Side-chain edits in a nanobody against a bacterial S4 domain protein

The target was a bacterial RNA-binding S4 domain-containing protein, possibly a single domain of a longer chain. The site combined its N-terminal loop with a neighboring surface of helices, strands and loops bearing several glutamates.

Target sequence: MPESGKSFNFEKTVPMRTFTLSGYPYIQLNQLMKLLGLAETGGEANLEITSGHVKVNGQVELQKRKKLFPGDRVDFNSETIIIAGE

Starting nanobody sequence: QVQLVETGGGLVQPGGSLRLSCTASGFSVRRYDMNWVRQAPGKGLEWLSGITGYGGTTYYADSVKGRFTISRDNAKNTLYLQMNSLQPDDTAVYFCAREPRLSGGLEFDNWGQGTQVTVSS

All structures and outcomes here were computed, so they are plausible estimates rather than measurements. Numbering runs sequentially along each chain, not by an antibody scheme. Each step was made on the best design so far and compared with it, and edits were kept only when predicted affinity increased.

The first step, R101S in CDR3, decreased predicted affinity. Arg101 had formed a salt bridge with target Glu48 and had both hydrogen-bonded to and rested against target His53. The serine could not be placed reliably, but a short, neutral side chain would be unlikely to replace that combination of charge and reach.

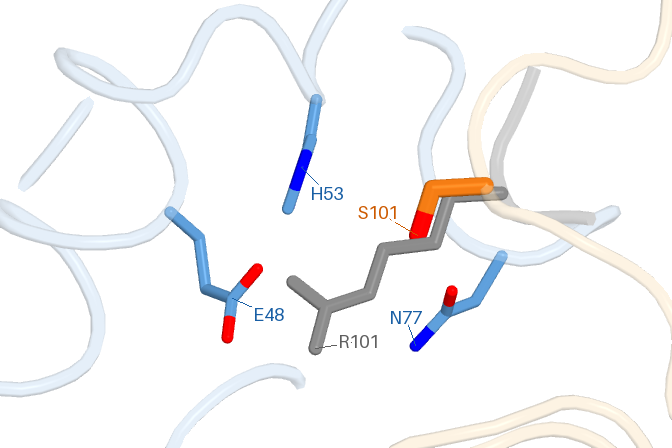
R101S, with the old side chain in gray, the new one in orange and target Glu48, His53 and Asn77 in blue. In every panel, a dashed line is a polar contact in that particular model; some don't hold up in repeat predictions, and the text doesn't count them.

G104S, also in CDR3, left predicted affinity about the same. Gly104 had only grazed target Val14 and Ser78, and serine found no lasting contact. A small side chain apparently fitted here without adding anything.

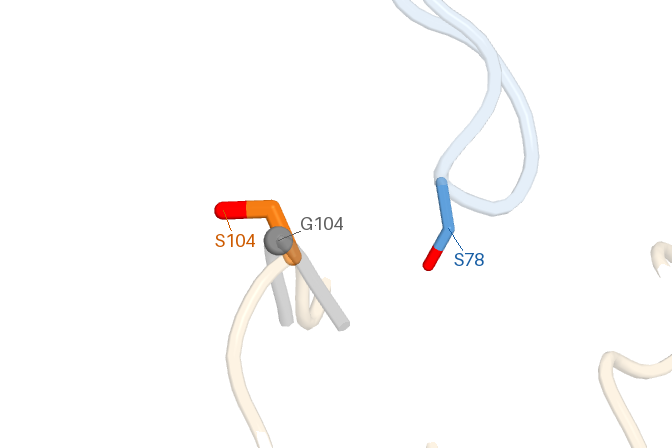
G104S beside target Ser78.

With R31H in CDR1, predicted affinity was essentially unchanged. Arg31 had hydrogen-bonded to target Asn77 through its backbone, while histidine merely brushed that residue. The arginine side chain seemed to contribute little in this design.

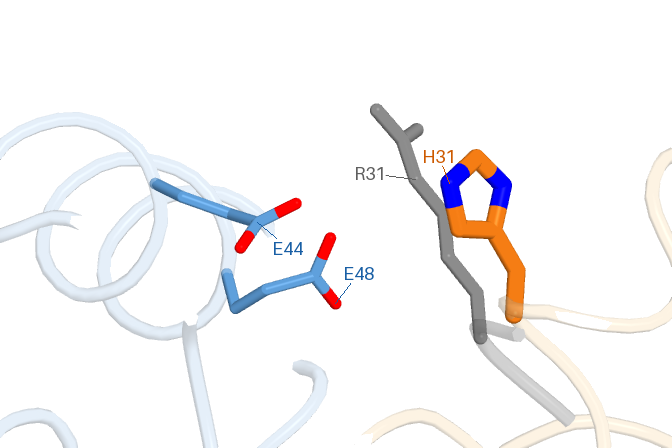
R31H with target Glu44 and Glu48.

T52R in CDR2 made no clear difference to predicted affinity. Both side chains lay against target Glu79, and arginine replaced threonine's hydrogen bond with a salt bridge. Elsewhere, binder Asn35 gained a hydrogen bond to target Lys12, while binder Glu99 lost one to target Ser78, so gains and losses may have cancelled.

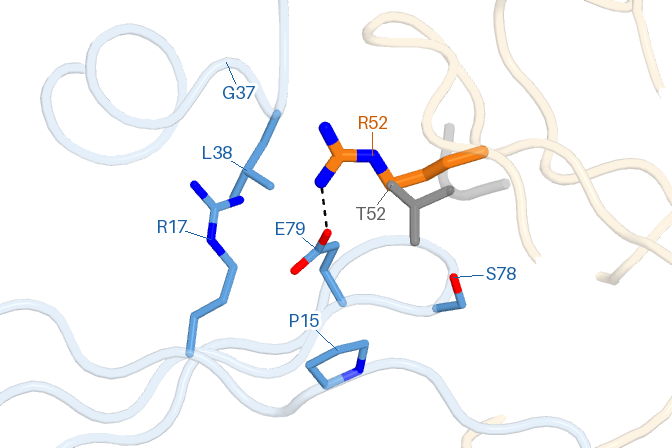
T52R among target Pro15, Arg17, Ser78 and Glu79.

G55T+L106Q increased predicted affinity, and both edits were carried forward. In CDR2, Gly55 had scarcely reached target Gly37, Leu38 and Glu79, whereas threonine packed against all three and hydrogen-bonded to Glu79. In CDR3, Leu106 had skimmed target Ser7, Phe8 and Lys12, and glutamine skimmed only Phe8. Threonine's methyl and hydroxyl groups plausibly suited its partly nonpolar, partly acidic surroundings, but neither edit was tested alone, so the gain belonged to the pair.

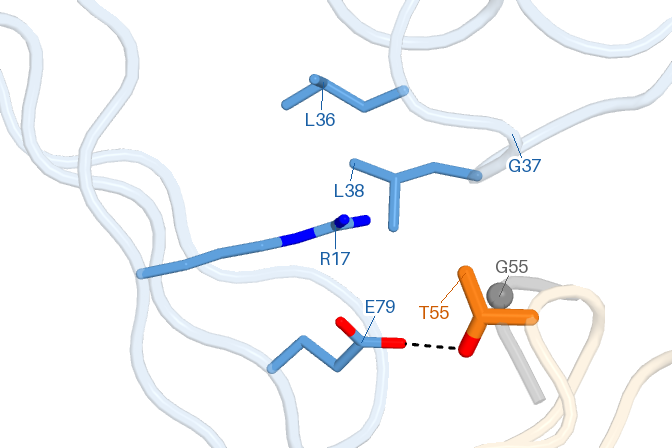
G55T with target Gly37, Leu38 and Glu79.

After D33A+G105R, predicted affinity stayed level. Asp33 in CDR1 had hydrogen-bonded to the side chain and backbone of target Ser78, which alanine's methyl group could not do. In CDR3, Gly105 had lightly touched target Lys12, Val14 and Ser78, and arginine found no steady partner. The aspartate's bonds may have been worth little overall, although the paired edit left that uncertain.

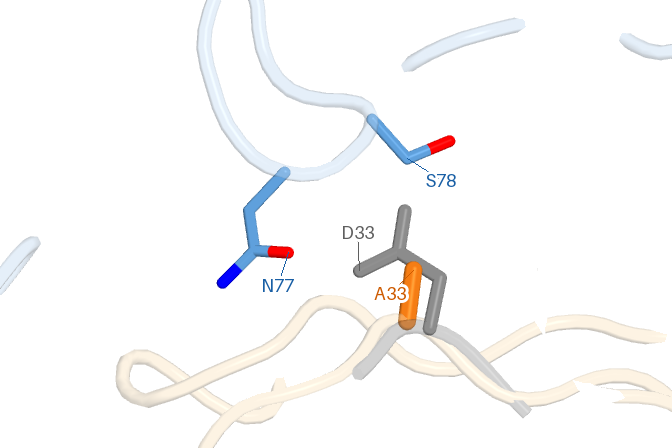
D33A beside target Asn77 and Ser78.

F108W in CDR3 had little effect on predicted affinity. Phe108 had rested on target Phe10, and the larger tryptophan reached target Phe8 as well. Meanwhile, binder Thr52, Tyr54 and Tyr59 each lost some packing, which may have offset the added aromatic contact.

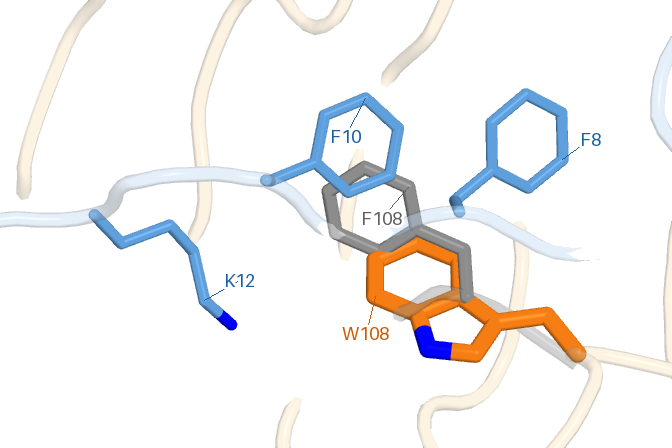
F108W with target Phe8, Phe10 and Lys12.

The CDR3 pair E99Y+G104N left predicted affinity roughly where it was. Tyrosine gave up Glu99's salt bridge with target Lys12 and lay against target Asn77 and Ser78 instead, while Asn104 made no stable contact. New packing, including that of binder Val37 on target Phe8, perhaps compensated for the lost charge pair.

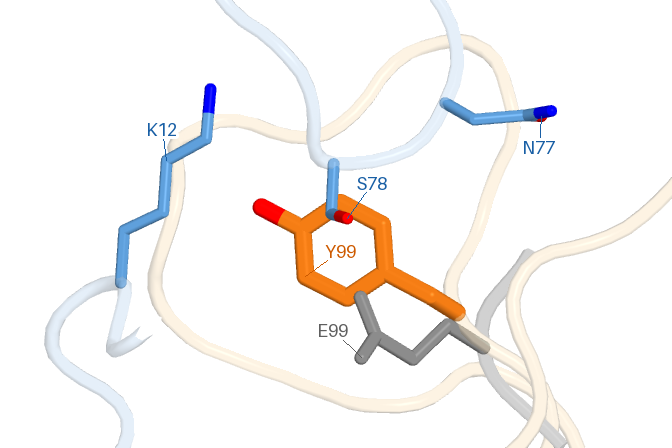
E99Y with target Lys12, Asn77 and Ser78.

R30I in CDR1 brought a decrease in predicted affinity. Arg30 had formed salt bridges with target Glu40 and Glu44. The isoleucine's position was uncertain, but a hydrocarbon side chain cannot pair with carboxylates, so losing the positive charge was the likely cost.

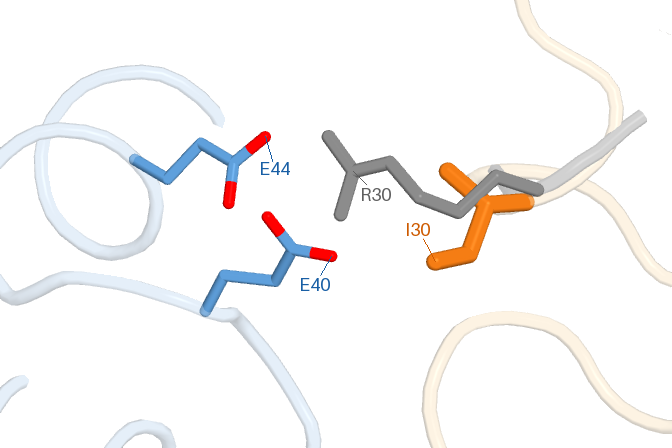
R30I with target Glu40 and Glu44.

Y54F in CDR2 produced a large increase in predicted affinity and joined the best design so far. Tyr54 had packed against target Leu38, Ala39, Glu44, Glu48 and Phe76, with a hydrogen bond to Glu48. Phenylalanine lost that bond and the Ala39 contact but kept the rest. A buried hydroxyl must shed its water, and here the hydrogen bond may not have repaid that cost. The contacts alone did not explain so large a gain.

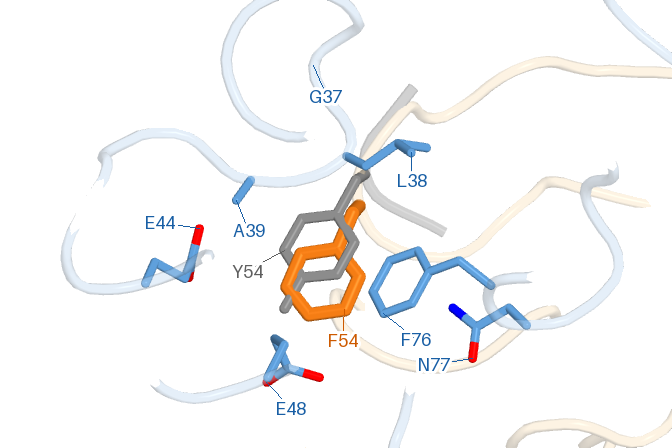
Y54F among target Leu38, Ala39, Glu44, Glu48 and Phe76.

With L102Q in CDR3, predicted affinity decreased. Leu102 had leaned on target His53 and Lys55, and glutamine kept both contacts while adding a hydrogen bond to the His53 backbone. The histidine ring and the carbon chain of the lysine probably suited a nonpolar neighbor better than an amide.

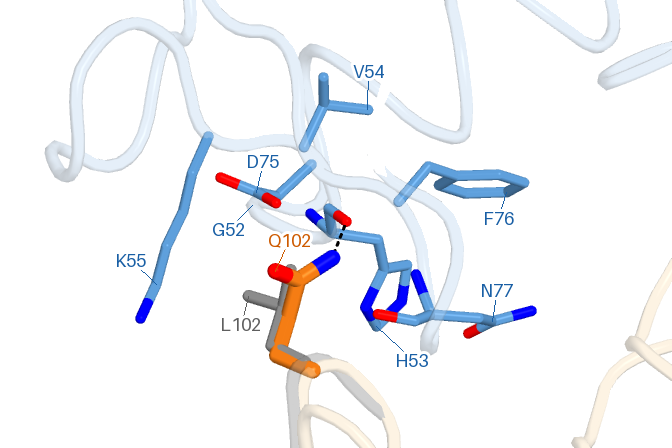
L102Q beside target His53 and Lys55.

G104Y decreased predicted affinity sharply. Where glycine had hardly met target Asn77 and Ser78, tyrosine pressed against target Lys55, Asp75, Phe76 and Asn77 and hydrogen-bonded to the backbone of target His53. However, binder Asn35 lost its bond to target Lys12, and binder Tyr59 lost contact with target Pro15. Since serine and asparagine had been tolerated here, the bulky ring may have displaced the loop and disturbed the wider fit.

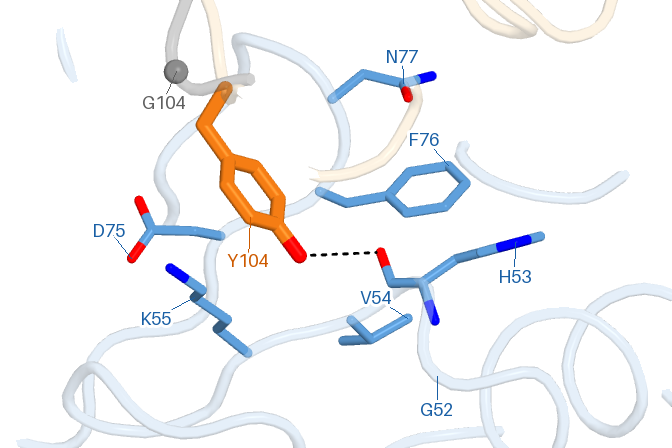
G104Y with target His53, Lys55, Asp75, Phe76 and Asn77.

F54Y+E107K caused a large decrease in predicted affinity. Tyrosine regained its hydrogen bond to target Glu48, while in CDR3 lysine lost the contact Glu107 had made with target Ser7. Undoing Y54F could account for a drop of this size, so the effect of the charge reversal remained unclear.

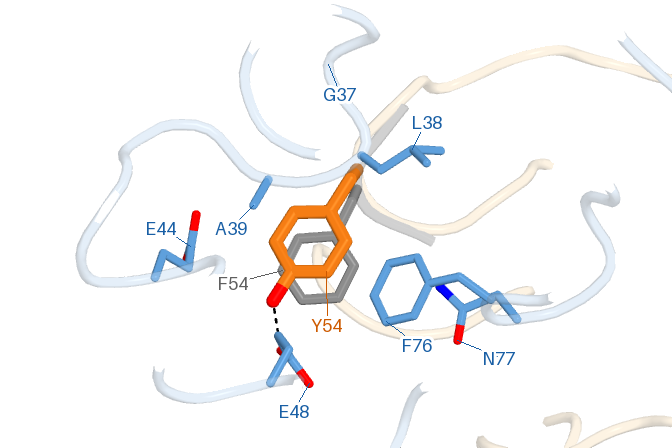
F54Y with target Leu38, Glu44, Glu48 and Phe76.

D33S increased predicted affinity and was kept. Aspartate's hydrogen bonds to target Ser78 gave way to one between serine and the backbone of target Asn77. Nearby, binder Thr52 and Thr57 settled against target Pro15, while binder Thr52 and Thr55 stopped packing on target Glu79. Serine may have helped by removing a charge near an acidic surface while still offering a hydrogen bond, which the alanine tried earlier could not.

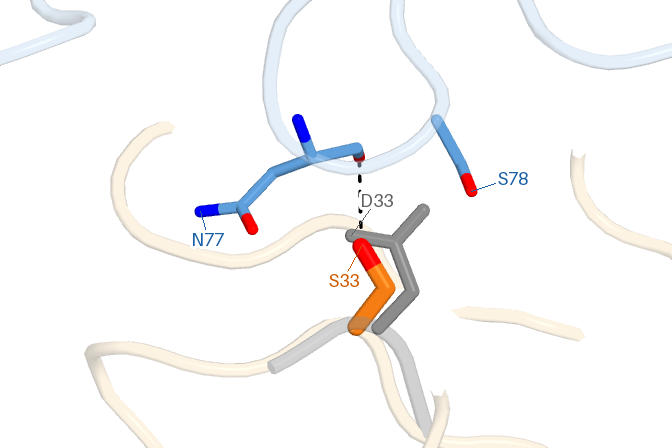
D33S beside target Asn77 and Ser78.

After R101N, predicted affinity decreased greatly. Asparagine preserved the packing and hydrogen bond with target His53 but lost the salt bridge to target Glu48 and the bond to target Asn77. Binder Gln106 also lost contacts it had by then formed along target Phe8, Asn9 and Phe10. Together with R101S, this suggested that the position needed arginine's length and charge, and that polarity alone was insufficient.

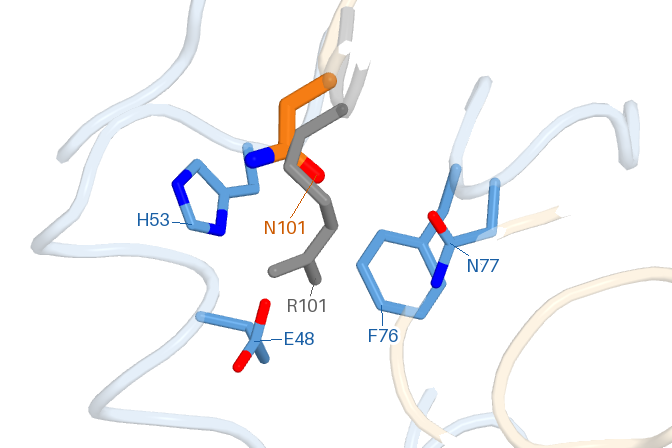
R101N with target Glu48, His53 and Asn77.

T57R in CDR2 led to a decrease in predicted affinity. Threonine had sat against target Pro15. Arginine formed a salt bridge with target Glu79 but also came close to the positive charge of target Arg17, and binder Gln106 lost its packing on the target's N-terminal loop. Repulsion and lost packing probably outweighed the new bridge.

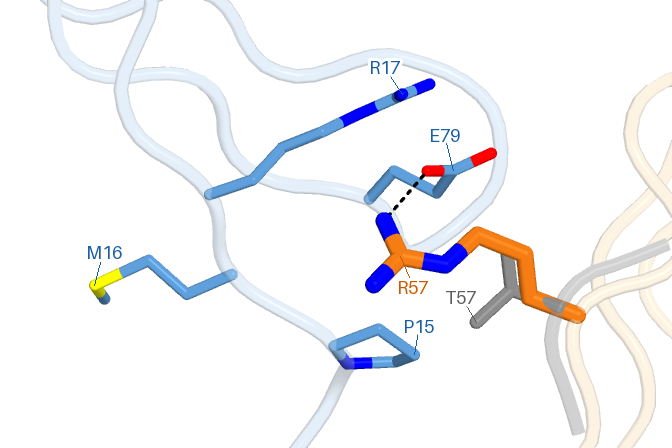
T57R with target Pro15, Arg17 and Glu79.

With N35D+T52K, predicted affinity decreased steeply. In CDR1, aspartate turned Asn35's hydrogen bond with target Lys12 into a salt bridge. Lys52 kept threonine's contact with target Pro15, reached target Glu79 and hydrogen-bonded to the backbone of target Ser78. The cost may have arisen elsewhere, since binder Arg31 lost a salt bridge with target Glu44, and binder Thr57 and Tyr59 lost packing on target Pro15 and Thr13, respectively. Neither edit could be singled out as the cause.

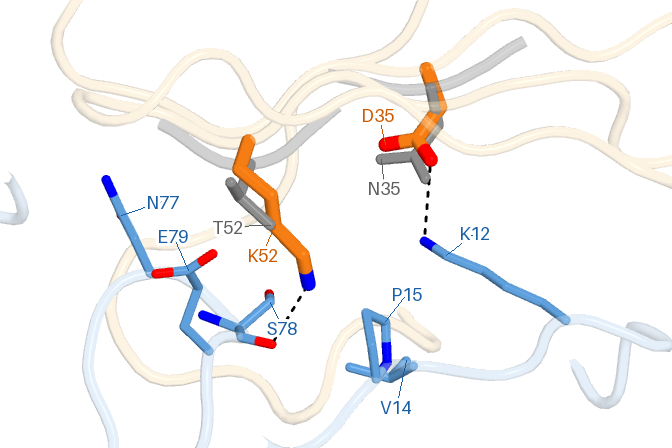
N35D+T52K with target Lys12, Pro15, Ser78 and Glu79.

The best design overall carried D33S+Y54F+G55T+L106Q. It showed a large increase in predicted affinity over the start, and its interface was modelled with confidence.

Final nanobody sequence: QVQLVETGGGLVQPGGSLRLSCTASGFSVRRYSMNWVRQAPGKGLEWLSGITGFTGTTYYADSVKGRFTISRDNAKNTLYLQMNSLQPDDTAVYFCAREPRLSGGQEFDNWGQGTQVTVSS

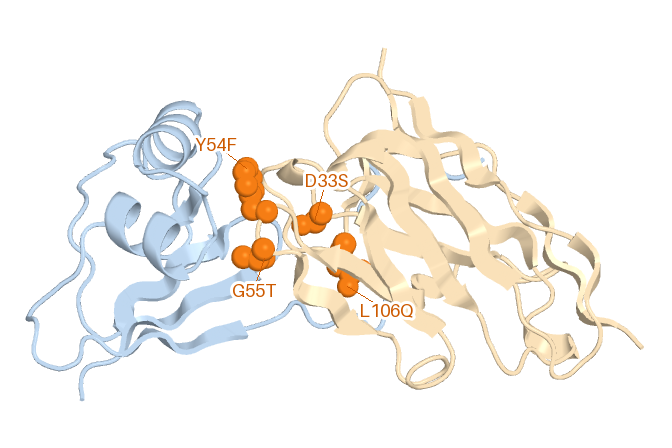
The whole final complex, with the target in pale blue, the binder in pale orange and the side chains that differ from the start as orange spheres.

Against this target, the predictions favored long, positive side chains facing the acidic patch, with binder Arg30 at target Glu40 and Glu44 and binder Arg101 at target Glu48. They preferred a ring without a hydroxyl at binder position 54, against target Leu38 and Phe76, and a nonpolar leucine at 102, against target His53 and Lys55. Small hydroxyl-bearing residues suited binder positions 33 and 57, and Thr55 was favored in combination with Gln106. Binder Leu45, Trp47, Phe108 and Trp111 formed a hydrophobic surface for target Pro2, Phe8 and Phe10, although only position 108 was varied, and it accepted either aromatic tried.

The predictions argued against shortening and neutralizing binder Arg30 or Arg101, placing a bulky ring at 104, putting a positive charge at 57 near target Arg17, or combining Asp35 with Lys52. An extra hydrogen bond or salt bridge was no guarantee of increased predicted affinity, and the favored designs made modest changes that preserved the surrounding fit.